Mutations in a nanobody against an anti-sigma-factor antagonist

The target was an anti-sigma-factor antagonist with this sequence: MSNALHSPLPQKAIVTVTEGLLAQGLSGLRWQLRDLVMDGAYLVVIDVSEVDQISSNLLAALLDTHRVCRRRGGGVVIRHANRKTTELLRRTGLDRVFAVEPAA

The starting binder was this nanobody, numbered sequentially along its chain: EVQLVESGGGLVQPGGSLTLSCAASGSTSSIRPMAWYRQAPGKKRELVAGISRSGNKYYMDSVKGRFTISRDNAKNSVYLQMNSLRAEDTAVYYCAAPQLKGYRLLNYWGQGTLVTVSS

Predicted structure:
């Protein structure tokens, strides 16, 4: 990684998307994600094991985060994607954008 | 392990001003992002303003130009100056602090402080 990514916080962050996190509204999640990347995170792992169906607004927030991370050589990883999530990503072409780790 | 205590809420007339304060204690010796949320009765909690570790600020559209977020790192405190208050600003205001704990993002909340804007 380049020296531009040296920060006092870890360069990797794992965000578990829970019902409680989503209940605070997507604007809060968007701000949290932006804050992580502005503080130096370049690899953001989004754990969606507790989410049955990902909304388009959530995908938009993840894409915004991915674009910032990509400029640093990193990106967004969607972890524990279920079948509905994997199918949605395929239909939208976002499976070519995000790294996707399907549910085990 | 992080505790957030809000203060400064109250009853104010439309057009008035209030300053909200949020003090952080516990394992917060490092600078961290802080935010203010609000929740009006029957509505979802919404992000009002945020300040990142680097000092970058965010405001929701309806409060831009009226609210100012600021931080005092020496006191581990965040402030929300609210000017030109309107009835629709009536809500419980919450201080929030995301924290990475073992790479996992956790969100800590204060107990909330009530702001009522009414004549």
């Amino acid at each position: 990684m380049s020296n531009a990514l040296h920060s006092p916080l870890p360069q990797k962050a794992i965000v578990t998307v829970t019902e409680g996190l989503l209940a605070q509204g997507l604007s809060g999640l968007r701000w949290q994600l932006r804050d992580l990347v502005m503080d130096g995170a370049y690899l953001v792992v989004i754990d969606v094991s507790e989410v049955d169906q990902i909304s388009s607004n959530l995908l938009a927030a993840l894409l915004d985060t991915h674009r910032v991370c990509r400029r640093r050589g990193g990106g967004v990883v969607i972890r524990h994607a279920n079948r509905k999530t994997t199918e949605l990503l395929r239909r939208t072409g976002l499976d070519r954008v995000f790294a996707v780790e399907p549910a085990a | 392990e992080v505790q957030l205590v809000e203060s400064g809420g109250g009853l104010v007339q439309p057009g008035g001003s209030l300053t909200l304060s949020c003090a952080a204690s516990g394992s917060t010796s490092s600078i961290r992002p802080m935010a203010w949320y609000r929740q009006a009765p029957g509505k979802k909690r919404e992000l009002v303003a945020g300040i990142s570790r680097s000092g970058n600020k965010y405001y929701m559209d309806s409060v831009k130009g009226r609210f100012t977020i600021s931080r005092d790192n020496a006191k581990n405190s965040v402030y929300l100056q609210m000017n030109s208050l309107r009835a629709e600003d009536t809500a419980v205001y919450y201080c929030a602090a995301p924290q990475l704990k073992g790479y996992r993002l956790l969100n800590y909340w204060g107990q909330g402080t009530l702001v009522t804007v009414s004549s």

All structures and binding effects described here were computed, not measured.

The first variant, Y58E in the binder's CDR2 loop, was predicted to be damaging relative to the start. It exchanged an aromatic ring for a negatively charged side chain. Neither binder could be placed reliably on the target, so no contact explained the difference, and the start remained the running best.

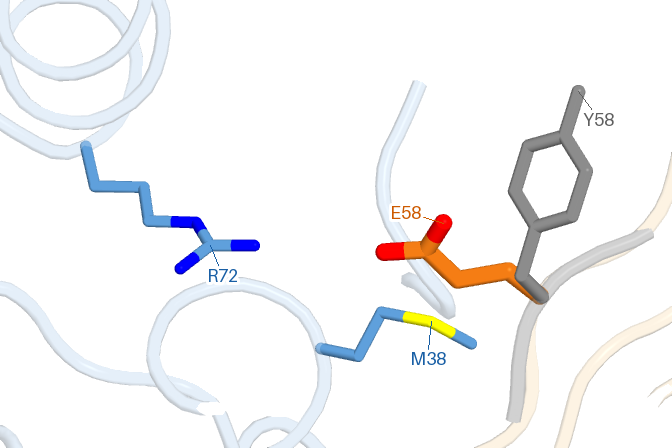
Binder mutation Y58E is shown with target M38 and R72, the old binder overlaid on the new placement, with the old side chain gray, the new one orange and target residues blue. Throughout, dashed lines are the polar contacts of just the one model drawn; the discussion ignores those that don't recur across predictions.

With L105F, in CDR3, predicted affinity was lower than for the start. Phenylalanine is hydrophobic like leucine but larger and flatter, so shape may have mattered, although both modelled complexes were too uncertain to show how. Leucine stayed.

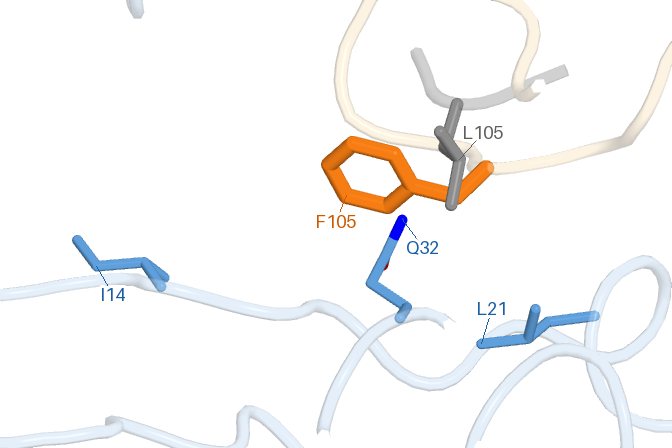
L105F is shown with target I14, L21 and Q32, the old binder overlaid on the new placement.

The CDR2 pair S52W+Y58V was computed to be unfavorable and was dropped. It added a large ring at one position and removed a ring from another. The binding arrangement was still unresolved, and the cost could not be assigned to either mutation.

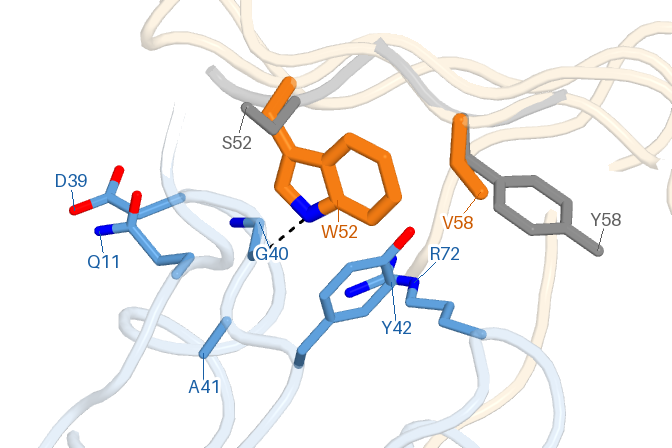
S52W+Y58V is shown with target Q11, D39, G40, A41, Y42 and R72, the old binder overlaid on the new placement.

S54R+R104Q was predicted to stabilize the complex greatly, and it became the running best. The nanobody now took up a well-defined position on the target. In CDR2, the new R54 formed a salt bridge with target D39, on a helix. In CDR3, Q104 lay against target I14 and hydrogen-bonded to target T16, both on a strand. Arginine offers the reach and positive charge that serine lacks, while glutamine's neutral amide suits a threonine hydroxyl. Either change could have driven the gain, and both were carried forward.

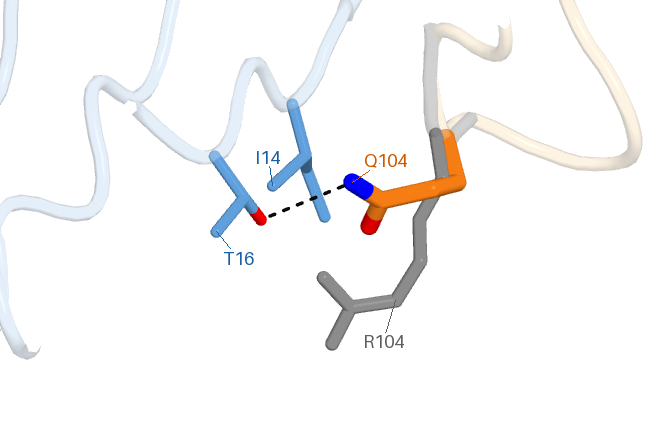
R104Q is shown with target I14 and T16.

Adding G102N in CDR3 was predicted to be advantageous, and this variant took over as the running best. Neither glycine nor asparagine made a lasting contact with the target, so the interface did not explain the gain. Because glycine allows unusual backbone freedom, one possibility is that its replacement steadied the loop.

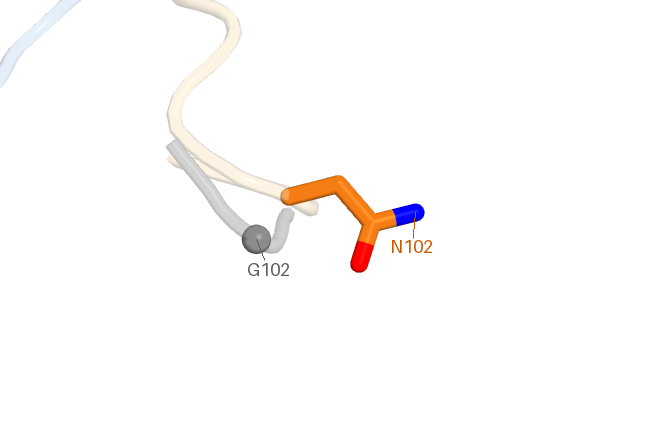
G102N is shown with no target residue near enough to draw.

G50N+P98L was expected to hurt badly. In the running best, binder G50 only grazed target W31, while binder P98 rested against target W31 and Q32. With both residues enlarged, the nanobody no longer had a dependable placement. Crowding around the target's tryptophan was a plausible cause, though either mutation could have been responsible, and neither was kept.

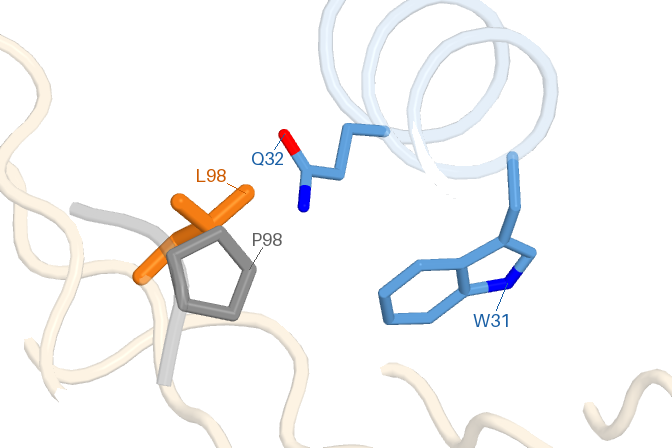
P98L is shown with target W31 and Q32, the variant overlaid on the earlier design's placement.

For Y103D+N107H, both in CDR3, predicted affinity was much lower, and the pair was discarded. Binder D103 kept the tyrosine's contacts with target K12 and I14, including a backbone-to-backbone hydrogen bond to I14. Binder H107 retained the asparagine's hydrogen bond to target Q32 but lost the one to target Q24. Elsewhere, binder L47, P98 and W109 came away from target W31, Q32 and Q24, respectively. A charged aspartate is probably a poor substitute for a ring beside a hydrophobic isoleucine, but its effect could not be separated from the histidine's.

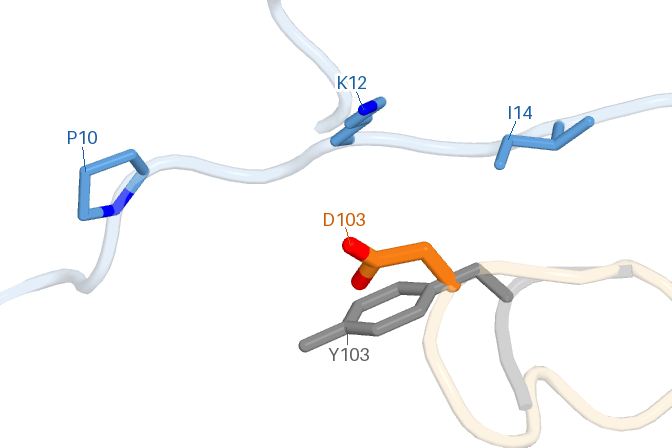
Y103D is shown with target P10, K12 and I14.

R53N+R54Y was computed to be strongly unfavorable. Each of these binder arginines had formed a salt bridge with target D39. Afterwards, N53 only brushed target D35 and D39, while Y54 lay against target M38, kept a hydrogen bond to its backbone and made one to target D39. The nanobody also shifted, and its A35 and L47 lost contact with target W31. Neutral side chains apparently could not replace positive charge beside this acidic patch, and both arginines stayed.

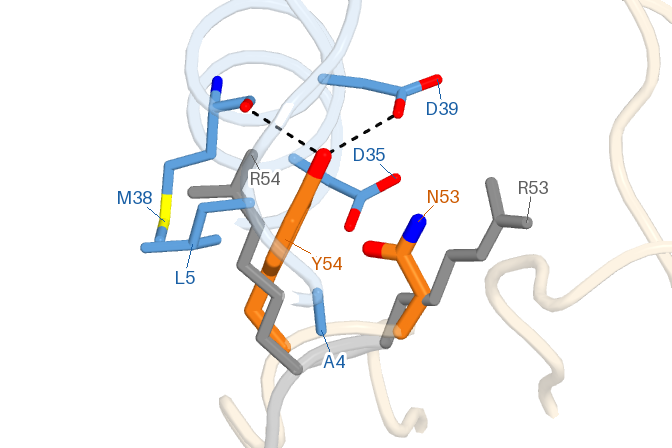
R53N+R54Y is shown with target A4, L5, D35, M38 and D39.

The CDR3 variant L100Y+Y103I was predicted to destabilize the complex and was set aside. Binder L100 had nestled against target A13 and L36, whereas Y100 hydrogen-bonded to target D35 instead. Binder I103 made backbone hydrogen bonds with target I14 and T16 but gave up the tyrosine's packing against target K12 and I14. Nearby, binder L105 gained contacts, while binder Q104 lost its hold on target I14 and T16. The new hydrogen bonds seemingly did not repay what the loop had surrendered.

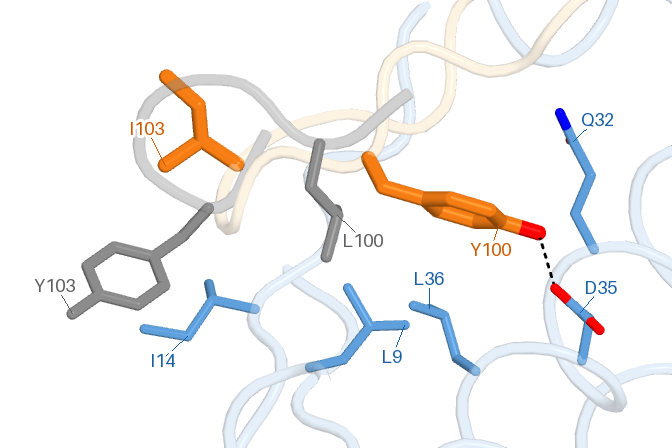
L100Y+Y103I is shown with target L9, I14, Q32, D35 and L36, the old binder overlaid on the new placement.

S29F, in CDR1, was expected to hurt, and serine was retained. Neither residue held a steady contact with the target, yet the nanobody moved: its A35 and L47 slipped off target W31, while its Y58 gained contact with target S27. The bulky ring may have acted indirectly by reshaping CDR1, but no contact at the mutated position accounted for the result.

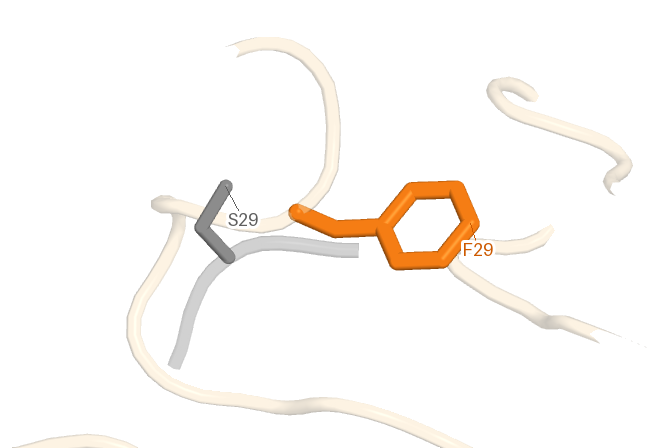
S29F is shown with no target residue close enough to include.

Y103V+Q104Y was predicted to be very damaging. Binder V103 still touched target I14, but it lost target K12, and its backbone pairing moved from target I14 to T16. Binder Y104 left the glutamine's place on target I14 to lie against target T16 and T18 and hydrogen-bond to target E50. The salt bridge from binder R54 to target D39 disappeared, as did the contact of binder L105 with target L36. CDR3 appeared to have slid along the target strand at the expense of other anchors, and the running best stood.

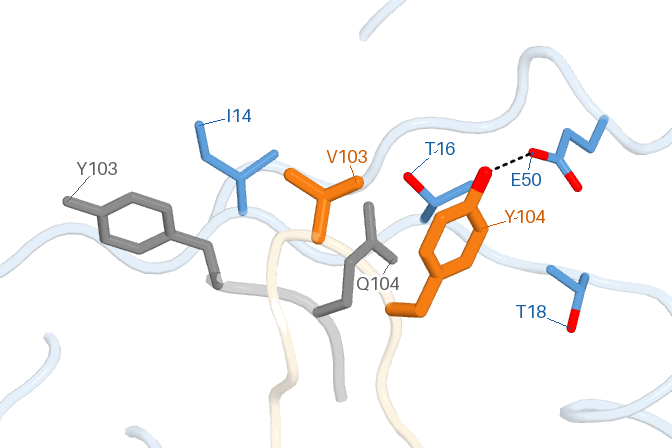
Y103V+Q104Y is shown with target I14, T16, T18 and E50, the old binder overlaid on the new placement.

With P98S+K101I in CDR3, predicted affinity was higher, and both mutations joined the running best. Where proline had leaned on target W31 and Q32, the small, polar S98 hydrogen-bonded to target Q32. Binder position 101 made no persistent target contact as either lysine or isoleucine. In CDR1, binder R32 gained a salt bridge with target D39. These polar contacts may have contributed, as may a change in loop shape, but neither mutation was tested alone.

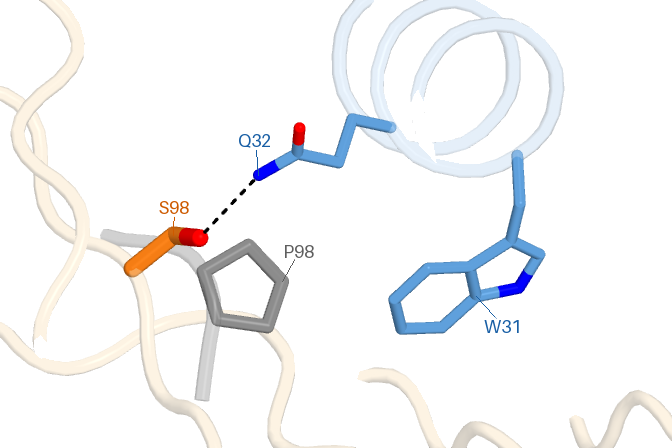
P98S is shown with target W31 and Q32.

S98K was computed to be highly unfavorable and was not kept. Serine had hydrogen-bonded to target Q32, whereas the lysine variant had no trustworthy binding arrangement. As a single mutation, it tied the loss to binder position 98, suggesting that a long, charged side chain did not fit against this part of the target helix.

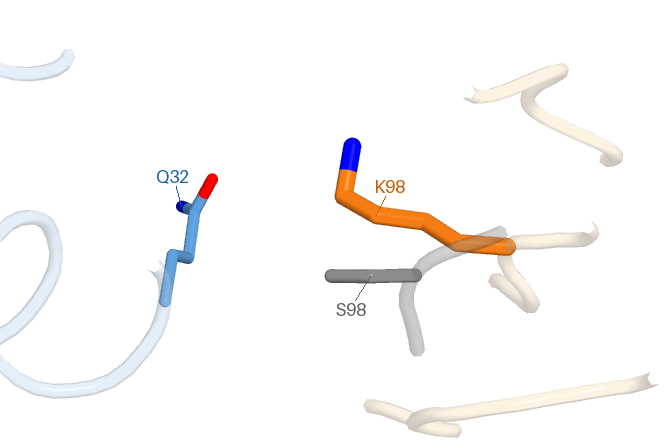
S98K is shown with target Q32.

Y58A+S98R was predicted to destabilize the complex severely, leaving the running best unchanged. It removed the binder ring that lay against target W31 and the serine bonded to target Q32, and the nanobody's position became uncertain. Arginine probably shared lysine's difficulty at position 98. Losing the ring may have added to the cost, in keeping with Y58E.

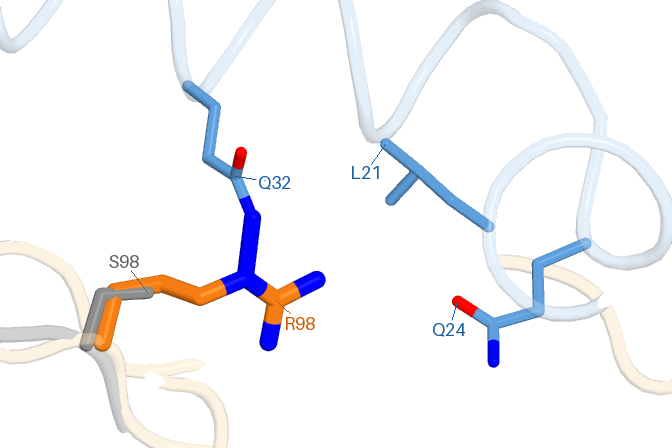
S98R is shown with target L21, Q24 and Q32.

For I51A+S52Y in CDR2, predicted affinity was far lower, and the pair was rejected. Binder position 51 only skimmed target W31 before and after. Binder S52 had scarcely reached target W31 and D35, but Y52 hydrogen-bonded to that tryptophan and pressed against it and target R34, D35 and M38. Binder R32 gained bonds to target D35, while binder S98 lost its bond to target Q32. The richer contacts did not explain the outcome. The tyrosine may have strained the fit, or trimming I51, which usually points into a nanobody's core, may have loosened the loop.

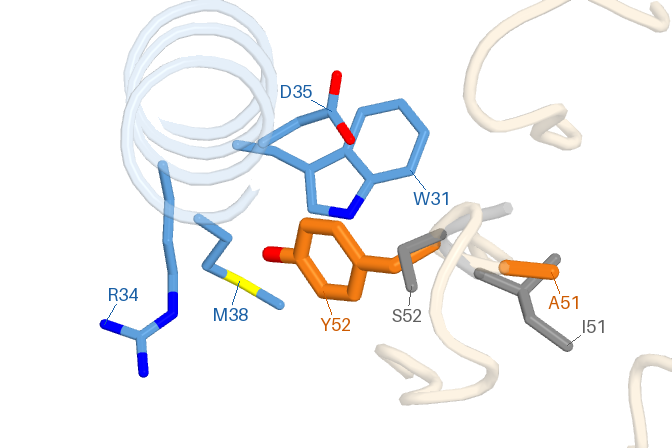
I51A+S52Y is shown with target W31, R34, D35 and M38.

R54S+N107G was expected to hurt greatly and was not carried forward. It took away both the salt bridge from binder R54 to target D39 and the hydrogen bond from binder N107 to target Q32, and no reliable complex emerged. This fitted the idea that these polar contacts helped hold the nanobody in place, without showing which mattered more.

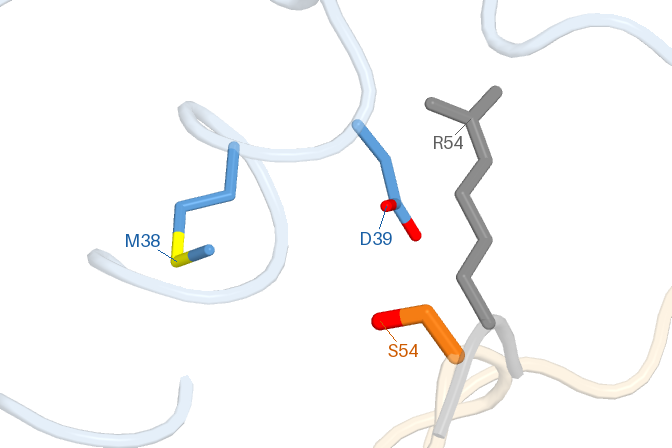
R54S is shown with target M38 and D39.

S52W+Q104L was predicted to be severely damaging, so neither mutation was adopted. Binder S52 had sat at the fringe of target W31 and D35, and binder Q104 had engaged target I14 and T16, but the variant could not be positioned with confidence. Leucine cannot make glutamine's side-chain hydrogen bond, and tryptophan may have been too large for position 52. Either could have caused the loss.

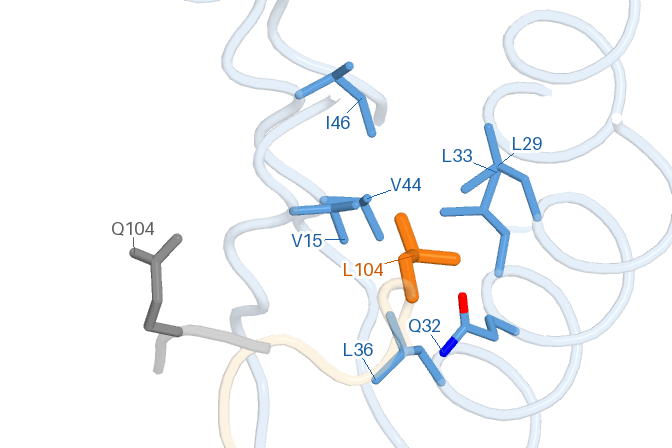
Q104L is shown with target V15, L29, Q32, L33, L36, V44 and I46, the variant overlaid on the earlier design's placement.

M34L, in CDR1, was predicted to be tolerated, with essentially no change, and the running best kept methionine. Both hydrophobic residues had only marginal contact with target W31. Binder R32 gained a salt bridge with target D35 and contact with target L36, while binder S98 lost its hydrogen bond to target Q32. These changes may have cancelled out, or each may have mattered little.

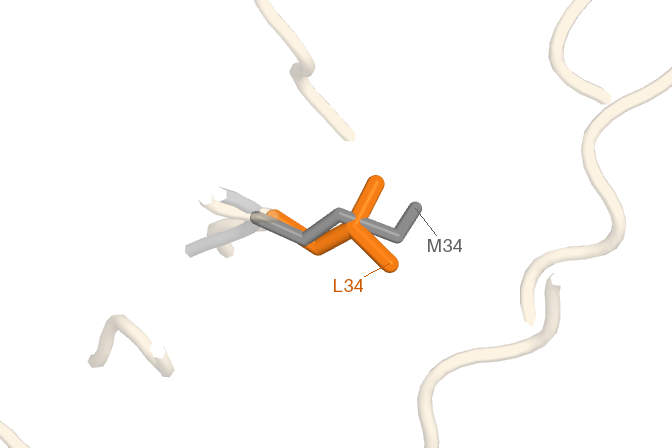
M34L is shown with no target residue within drawing range.

Y103H left predicted affinity about the same, and tyrosine was retained. Histidine preserved the packing against target K12 and I14 and the backbone pairing with I14, and it added a hydrogen bond to the backbone of target K12. A flat ring therefore seemed to suit this position, although the aspartate, isoleucine and valine alternatives had each been tested only alongside another mutation.

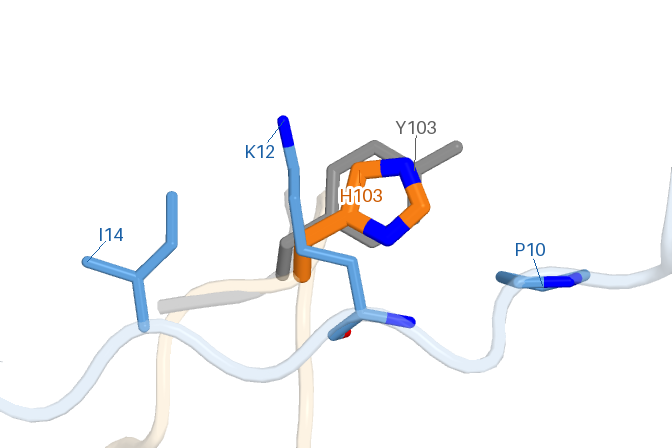
Y103H is shown with target P10, K12 and I14.

The best design overall carried S54R+P98S+K101I+G102N+R104Q. Its predicted affinity was far higher than that of the start, and its interface was modelled with confidence.

Its sequence was: EVQLVESGGGLVQPGGSLTLSCAASGSTSSIRPMAWYRQAPGKKRELVAGISRRGNKYYMDSVKGRFTISRDNAKNSVYLQMNSLRAEDTAVYYCAASQLINYQLLNYWGQGTLVTVSS

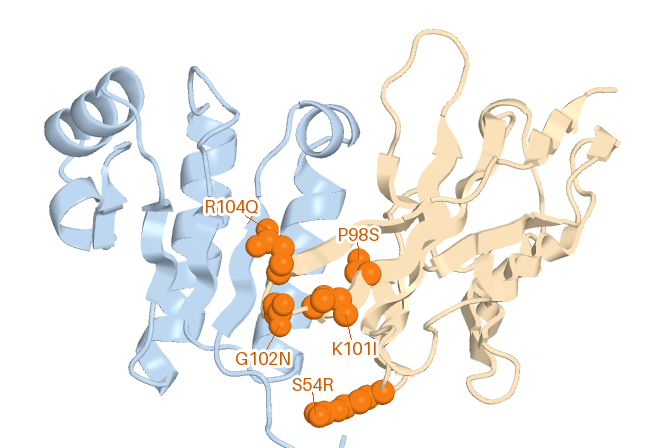
The whole final complex is shown with the target pale blue, the binder pale orange and the side chains that differ from the start as orange spheres.

Taken together, the predictions favored a binder that engaged the target's acidic patch, its strand around I14 and its helical surface around W31. At the acidic patch, they favored positive charge, with binder R32 and R54 forming salt bridges to target D39. Along the strand, they favored backbone pairing from binder positions 103 and 105 to target I14, a tyrosine or histidine ring at 103, and glutamine at 104 to reach target T16. Leucines at binder positions 100 and 105 covered the hydrophobic target residues A13, V15 and L36.

On the helical surface, the favored design surrounded target W31 with binder P33, A35, L47 and an aromatic Y58, while the binder's framework residues Y37, R45 and W109 rested against target G28 or Q24. Target Q32 was best served by compact polar partners, binder S98 and N107. Binder I101 and N102 belonged to the favored loop without steadily touching the target.

The predictions disfavored a long, charged residue at binder position 98, glutamate at 58, and phenylalanine at 29 or 105. Less certainly, because the evidence came from paired mutations, they also disfavored large rings at 52, removal of the CDR2 arginines and replacement of Q104 or N107. Overall, they favored keeping these regions engaged together over adding contacts at any one of them.